Client: A tryptophan on a helix, in a site rich in charged residues, marks the surface I am asking about on phosphopantetheine-protein transferase from Clostridium.

The target is: MKLYALKITQNIPQPLFNNLLSFLSEEKQKKINKFIKKEDADRSLIGDILIREALLCDFQIRNIKFNYNAYGKPYLINDPHIFFNISHSGDWVVCAINDCEIGIDIEKVDRFDLDIAKHFFSEKEYFNLIKIAPLKRIEHFYDLWTLKESYIKAYGMGLNLDLRSFSIEIHKNKFILQTKNDFTNCFFKQFDIDKNYKLSVCTIQDSFPREIILKNLYSLNLLEQIKT

The starting nanobody is: EVQLVESGGGLVQAGGSLRLSCAASGFSFKYNMMGWYRQAPGKQRVVVASISAFDGTLYSNSVKGRFTISRDNAKNTVYLQMNSLKPEDTAVYYCAKLDKIPPKEDDDEDAYWGQGTQVTVSS

A model of the two together, with the target as the first chain:
């Protein structure tokens, strides 16, 4: 498993944006050009770029073609044994590459609506949340939320899986999945990338890297290909 | 290509009703979560209602008991039935394809949007 992250601290300058956009499929370019907010376009672009950068650096794969399962999860057409997943929130874009099912989720720690928690957490999970003091409740919400989202993304069913159909028990740094779903025997790890964010990873193997590989937007190996 | 086309907006008096429709194309509609957002003048776009692929519904507190979201997978259409309309419901209403459930009502990050339809509620 390899984990990659890139922080977008300011809007991507248009010349660089256009250069990076040229690496993407025509369909993805059209999608990105339809975003109203620049921040959304930048995150979507860097999500695609970060996985391409990682595949180039660690796998020497240059000709990347994506397809999508029935639920919208992307996969590699030419390299189906390589599993990957992408997440972004706020300023961060992250991706994971693995040899088996993988899910990654990052969320900016911010206010949340208690009705969202009530609707999407199991009764036990919601009851445990409301017992926590309001200031600490926010961090617990995003700990649990990112864990549950990473499971859904590893399963590959997206928002078609009822989040109340399973629960995740948090015991210090141990995470115990309780589910009636067919996707069992999952392992989870949280990574401290930024104090204002929660980042969770789910897979079917208890094998996680010690660190996340940080990428810089202006020093990507993909950019060296444009210069030559 | 994802396309979302809203219709059914207009001018209505307070206490009246409207039904919004959103015709969807370019994706597997039945497997996707759909939502309605609204943006009042000078305000952020906020979630009004969402419906999962399993017909699970979520409503903002401001519309609970007055609005009903529904879907017709045979017609690739999502609906918003708006009853007991108030002047504060005046906004542009957007249909959305949701790739992620937002953790808060004003989170509109990375959703796919329609062009919107104006709803105006006069006192």
């Amino acid at each position: 498993m390899k984990l990659y992250a890139l922080k977008i601290t300011q809007n991507i300058p248009q010349p660089l944006f256009n250069n990076l956009l040229s690496f993407l499929s025509e369909e993805k370019q059209k999608k990105i050009n339809k975003f109203i907010k620049k921040e959304d376009a930048d995150r979507s672009l860097i999500g695609d770029i970060l996985i391409r950068e990682a595949l180039l650096c660690d796998f020497q794969i240059r000709n990347i073609k994506f397809n999508y399962n029935a639920y919208g999860k992307p996969y590699l057409i030419n390299d189906p044994h390589i599993f990957f997943n992408i997440s972004h929130s706020g300023d961060w874009v992250v991706c994971a590459i693995n040899d088996c099912e993988i899910g990654i989720d990052i969320e900016k720690v911010d206010r949340f609506d208690l009705d969202i928690a009530k609707h999407f957490f199991s009764e036990k999970e919601y009851f445990n949340l409301i017992k926590i003091a309001p200031l600490k409740r926010i961090e617990h919400f995003y700990d649990l939320w990112t864990l549950k989202e990473s499971y859904i993304k590893a399963y590959g069913m997206g928002l078609n899986l009822d989040l109340r159909s399973f629960s995740i028990e948090i015991h210090k740094n141990k995470f115990i999945l309780q589910t009636k779903n067919d996707f069992t025997n999952c392992f989870f790890k949280q990574f401290d990338i930024d104090k204002n964010y929660k980042l969770s990873v789910c897979t079917i193997q208890d094998s996680f890297p010690r660190e996340i590989i940080l990428k810089n937007l202006y020093s990507l190996n993909l950019l060296e290909q444009i210069k030559t | 290509e994802v396309q979302l086309v809203e219709s059914g907006g207009g001018l209505v008096q307070a206490g009246g009703s409207l039904r919004l429709s959103c015709a969807a194309s370019g994706f597997s509609f039945k497997y996707n979560m759909m939502g309605w957002y609204r943006q009042a003048p000078g305000k952020q776009r906020v979630v009004v209602a969402s419906i999962s692929a399993f017909d699970g519904t979520l409503y903002s507190n401001s519309v609970k008991g007055r609005f009903t979201i529904s879907r017709d997978n045979a017609k690739n259409t999502v609906y918003l039935q708006m009853n007991s309309l108030k002047p504060e419901d005046t906004a542009v209403y957007y249909c959305a394809k949701l790739d992620k459930i937002p953790p808060k009502e004003d989170d509109d990050e990375d959703a796919y949007w329609g062009q919107g339809t104006q709803v105006t509620v006069s006192s």

Consultant: Every structure and binding outcome here is a computed prediction, with nothing measured. Numbering runs sequentially along each chain, without an antibody scheme. Each variant is one edit to the best design so far, the template.

Client: Take A53L in CDR2. The start has no reliable pose, so Ala53's contacts are unknown.

Consultant: It is predicted to impair binding, and the start remains the template. This variant cannot be placed reliably either, so no contact explains the result.

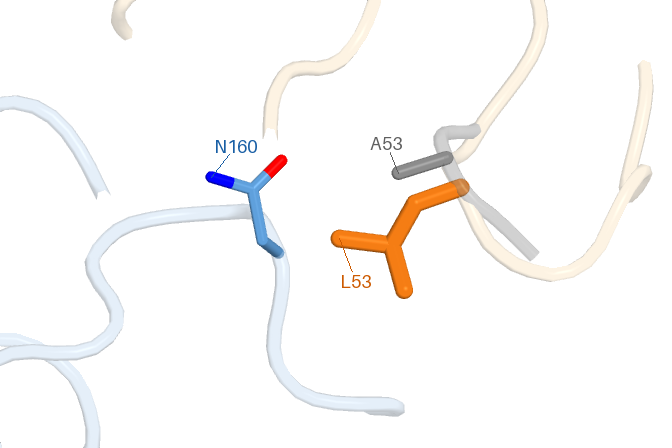
A53L near target Asn160, with the old side chain gray, the new one orange and target residues blue. The close-ups each come from a single predicted structure, whose polar contacts are dashed; a bond that most other predictions lack is treated as absent in the text.

Client: What about G56V in the same loop, where the glycine's contacts are equally uncertain?

Consultant: Predicted affinity rises, making this the template. The nanobody now has a defined pose, with Val56 against target His119 and Phe120. A nonpolar side chain probably covers ring surfaces that glycine cannot.

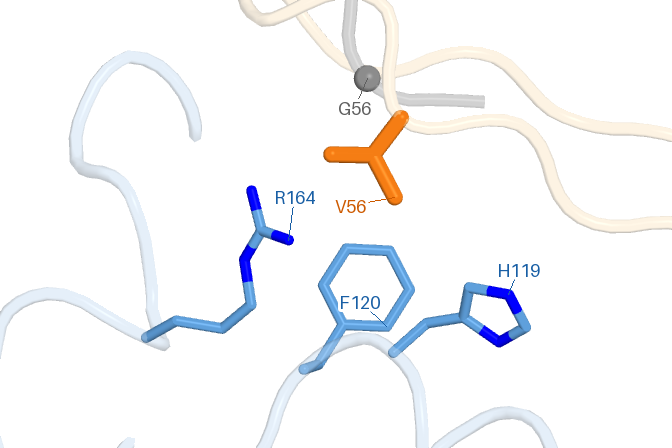
G56V with target His119, Phe120 and Arg164.

Client: In CDR3, Lys104 forms a salt bridge with target Asp110. What does K104H do?

Consultant: Predicted binding holds level, so lysine stays. The histidine hydrogen-bonds to target Asp110 and rests against Arg111 and Phe112, while other loop contacts shift. These gains may offset the lost charge pair.

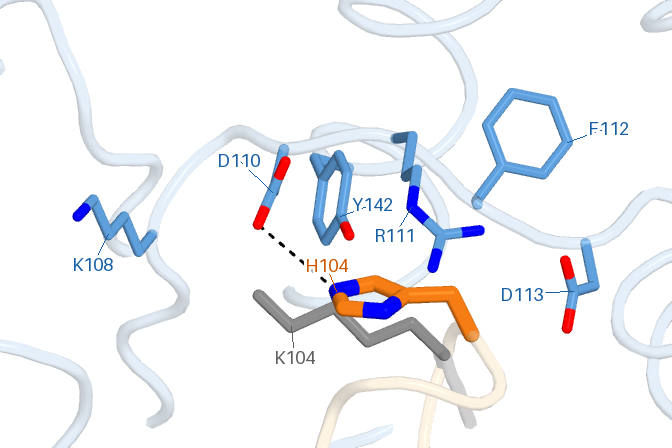
K104H with target Lys108, Asp110, Arg111, Phe112, Asp113 and Tyr142.

Client: And E109S? Binder Glu109 has a salt bridge to target Arg43 and a hydrogen bond to His88.

Consultant: There is little change in predicted affinity, and the template stands. Serine only grazes target Asp40, Arg43 and His88. The glutamate's bonds apparently add little, perhaps because water serves these polar groups about as well.

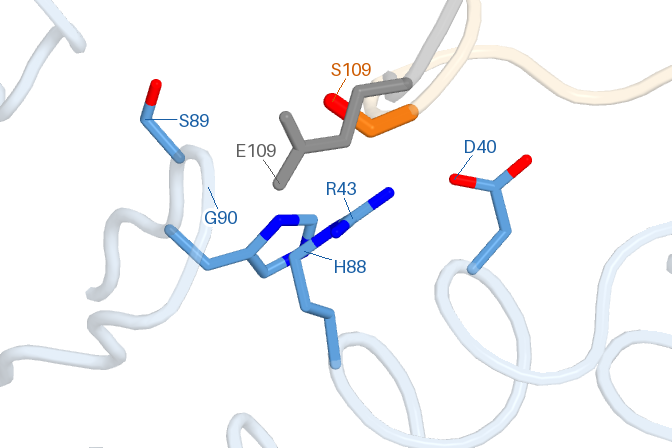
E109S with target Asp40, Arg43 and His88.

Client: I101D replaces a CDR3 isoleucine lying against target Ile116, Phe120, Trp145 and Leu159.

Consultant: That edit is predicted to destabilize the complex and is dropped. The variant has no dependable pose. Aspartate would probably have to shed water to sit among those nonpolar side chains, with little compensation.

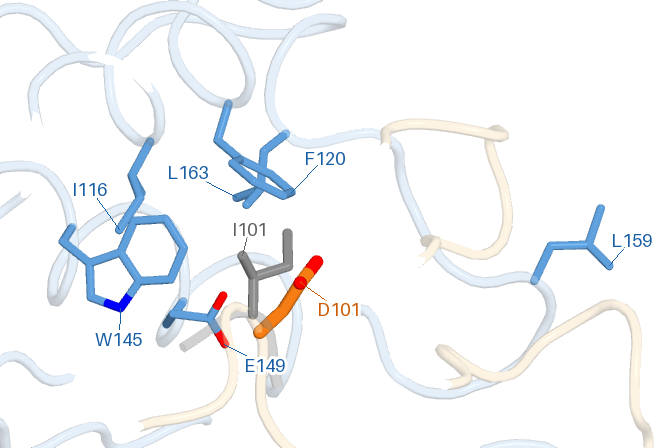
I101D with target Ile116, Phe120, Trp145 and Leu159.

Client: Leu58 in CDR2 touches target His119 and Phe120. How does L58I compare?

Consultant: It is predicted to bind about equally, so leucine remains. Isoleucine keeps both contacts and adds target Ile116, while some CDR3 hydrogen bonds rearrange. Either isomer seems able to cover this patch.

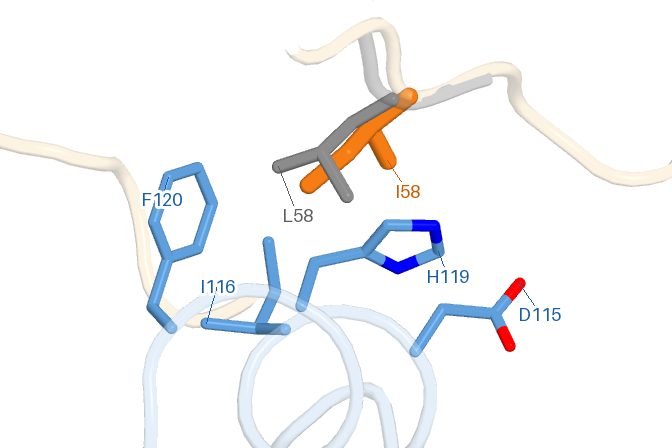
L58I with target Asp115, Ile116, His119 and Phe120.

Client: What of P103L? That CDR3 proline contacts target Phe141 and Tyr142, and shares a backbone hydrogen bond with target Asp113.

Consultant: Leucine is predicted to stabilize the complex and enters the template. It lies against target Ile116, Phe141 and Trp145, and its longer reach into this nonpolar cluster plausibly helps. Elsewhere, binder Ile101 leaves target Ile116, binder Asp106 loses a salt bridge to target Arg111, and binder Asp107 escapes the like charge of target Glu107, so packing may not be the whole reason.

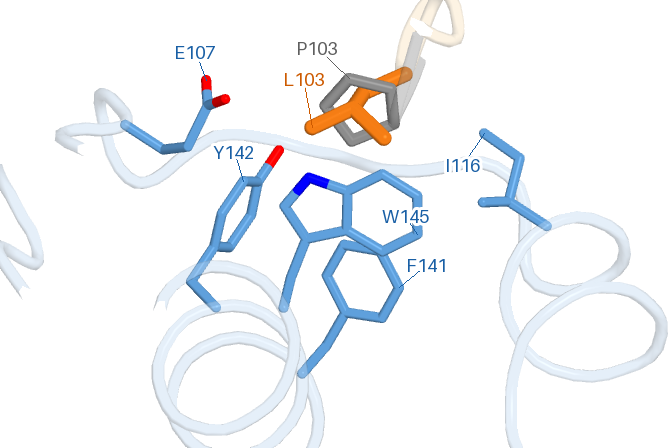
P103L with target Ile116, Phe141, Tyr142 and Trp145.

Client: On this template, binder Lys104 simply rests against target Asp110. How does K104H fare here?

Consultant: Predicted affinity hardly moves, and the edit is left out. Histidine hydrogen-bonds to target Tyr142 and the backbone of Arg111, which looks like an even exchange.

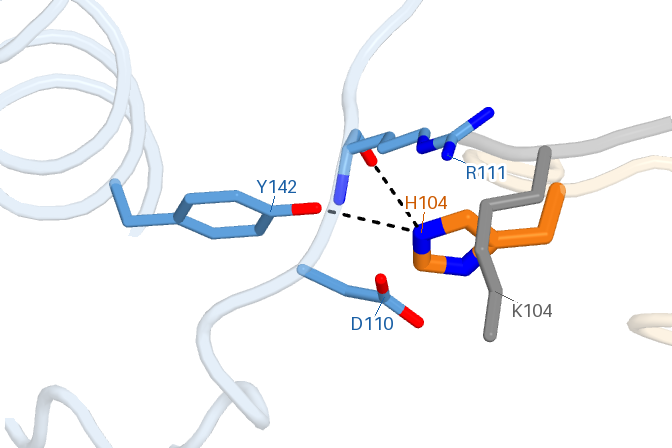
K104H with target Asp110, Arg111 and Tyr142.

Client: V56I enlarges the binder valine that sits on target His119 and Phe120.

Consultant: The prediction is essentially a tie, so valine stays. Isoleucine meets the same two rings, suggesting that its extra carbon adds little. Binder Asp106 gains a salt bridge to target Lys37, while binder Leu103 loses touch with target Phe141.

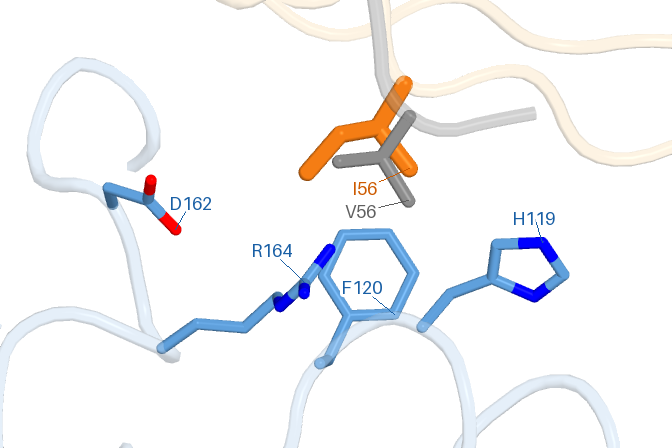
V56I with target His119, Phe120, Asp162 and Arg164.

Client: Asp108 in CDR3 pairs with target Lys37 but lies near the like-charged target Asp40. What follows from D108A?

Consultant: The complex is predicted to be about as stable, and aspartate is retained. Alanine just brushes target Phe35, and the binder's own Asp110 gains a hydrogen bond to target His88. Removing an attraction and a repulsion together may cancel out.

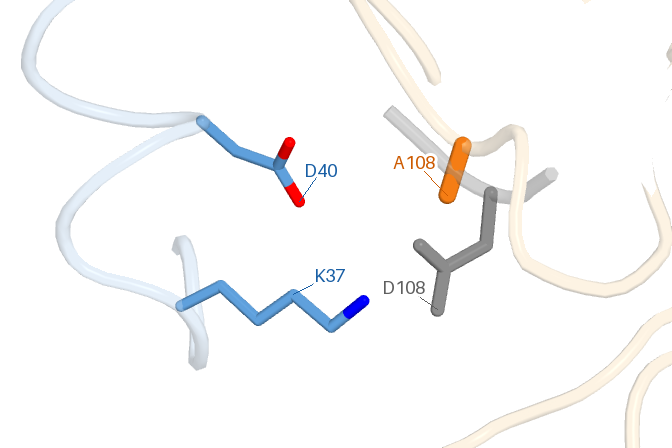
D108A with target Lys37 and Asp40.

Client: Binder Ile101 now contacts target Phe120, Trp145 and Leu159. What happens with I101F?

Consultant: Predicted affinity falls, so the template keeps isoleucine. Phenylalanine touches target Ile116, Phe120 and Trp145 but loses Leu159. Taken with the aspartate variant, this suggests that the pocket selects for shape as well as nonpolar character, and that a broad, flat ring fits less well.

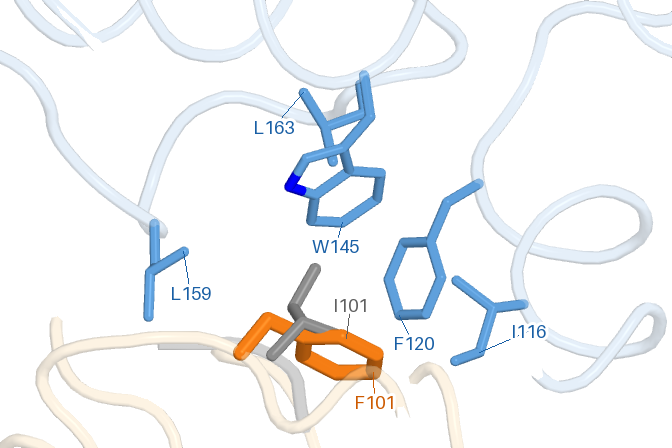
I101F with target Ile116, Phe120, Trp145 and Leu159.

Client: Over in CDR1, Ser28 only skims target Ala70. Does S28T matter?

Consultant: It is predicted to improve binding and is carried forward. Threonine makes the same marginal contact, so the interface offers no clear explanation.

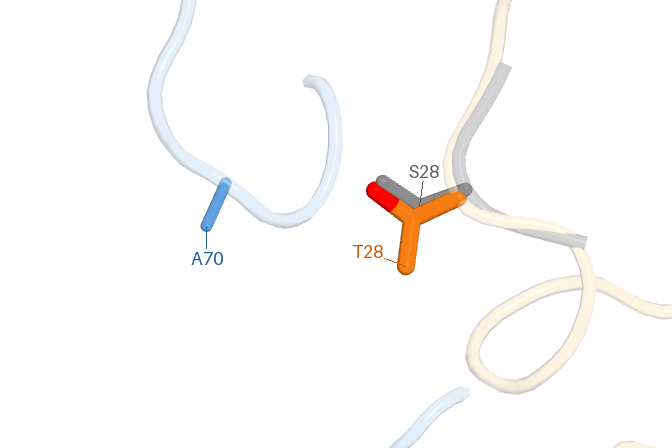
S28T with target Ala70.

Client: With Thr28 in place, binder Lys104 has a salt bridge to target Asp110 and touches Arg111. What does K104H give in this setting?

Consultant: No appreciable change is predicted, and lysine is kept. Histidine touches target Asp110 without the salt bridge. Binder Asp106 pairs with target Lys37, and binder Leu58 loses contact with target Ile116. Across these templates, the lysine's charge pair appears replaceable.

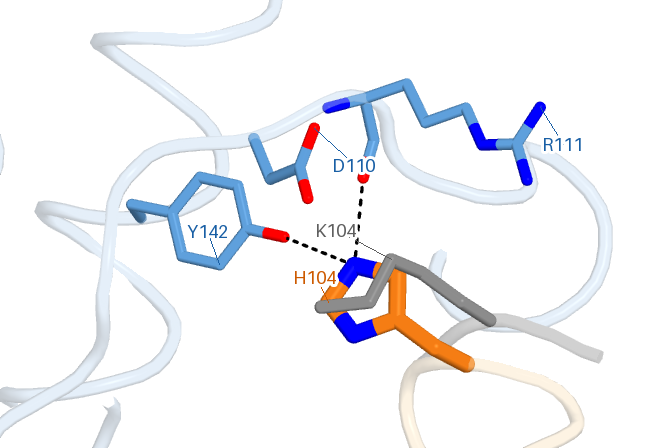
K104H beside target Asp110, Arg111 and Tyr142.

Client: D99V changes a CDR3 aspartate that scarcely reaches target Leu159.

Consultant: With valine, predicted affinity rises, and this variant becomes the template. Val99 has only glancing contact with target Lys31 and Leu159, which does not account for the gain. Removing a charge with no partner on the target might help, but that is conjecture.

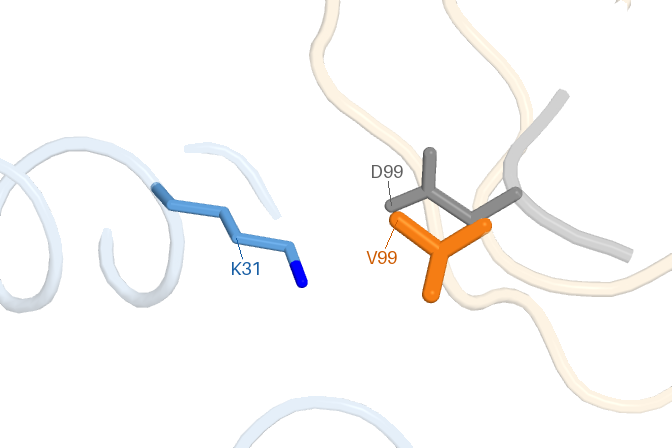
D99V with target Lys31.

Client: And V56E, at the binder valine resting on target His119 and Phe120?

Consultant: Glutamate is predicted to destabilize the complex, so valine is retained. Glu56 forms a salt bridge with target Arg164 but gives up both rings. Also lost are the links from binder Glu1, Val2 and Leu103 to target Lys30, Glu27 and Asp113, respectively. The new charge pair apparently cannot repay those losses.

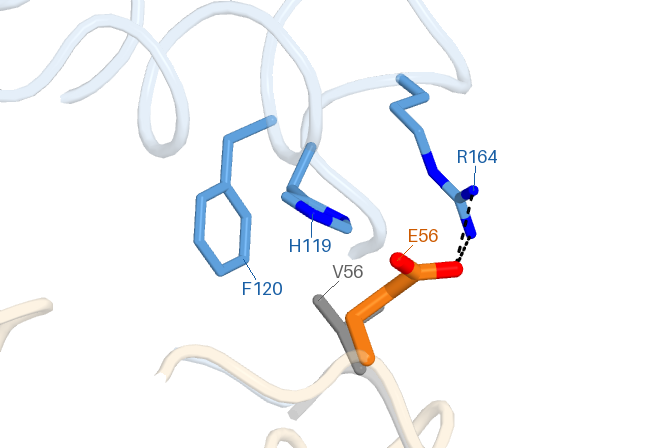
V56E with target His119, Phe120 and Arg164.

Client: Which design comes out best overall?

Consultant: The template carrying G56V, P103L, S28T and D99V. Its predicted binding is far better than the start's, and its interface is modelled with confidence.

Its sequence is: EVQLVESGGGLVQAGGSLRLSCAASGFTFKYNMMGWYRQAPGKQRVVVASISAFDVTLYSNSVKGRFTISRDNAKNTVYLQMNSLKPEDTAVYYCAKLVKIPLKEDDDEDAYWGQGTQVTVSS

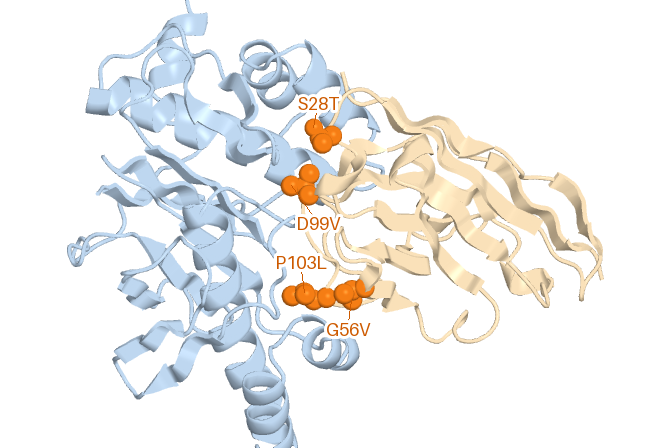
The whole final complex, with the target pale blue, the binder pale orange and side chains that differ from the start as orange spheres.

Client: So what does this target want from a binder?

Consultant: The predictions favor branched nonpolar side chains on two adjoining patches. In CDR3, Ile101 and Leu103 both meet target Trp145, with Ile101 also covering target Phe120 and Leu159, and Leu103 covering target Ile116, Phe141 and Tyr142. In CDR2, valine or isoleucine at 56 and leucine or isoleucine at 58 cover target His119 and Phe120. Binder Thr28 and Val99 are favored too, for unclear reasons.

Binder Tyr31, Met33 and Phe54 line the target loop from Leu159 to Asp162, and framework residues reach target Lys34 and Ile36, though no variant tests them. The charged binder positions 104, 108 and 109 each tolerate the substitution tried.

The predictions argue against aspartate or phenylalanine at binder position 101, glycine or glutamate at 56, proline at 103 and, with no pose to explain it, leucine at 53. Here they favor keeping well-fitted nonpolar contact over trading it for a salt bridge.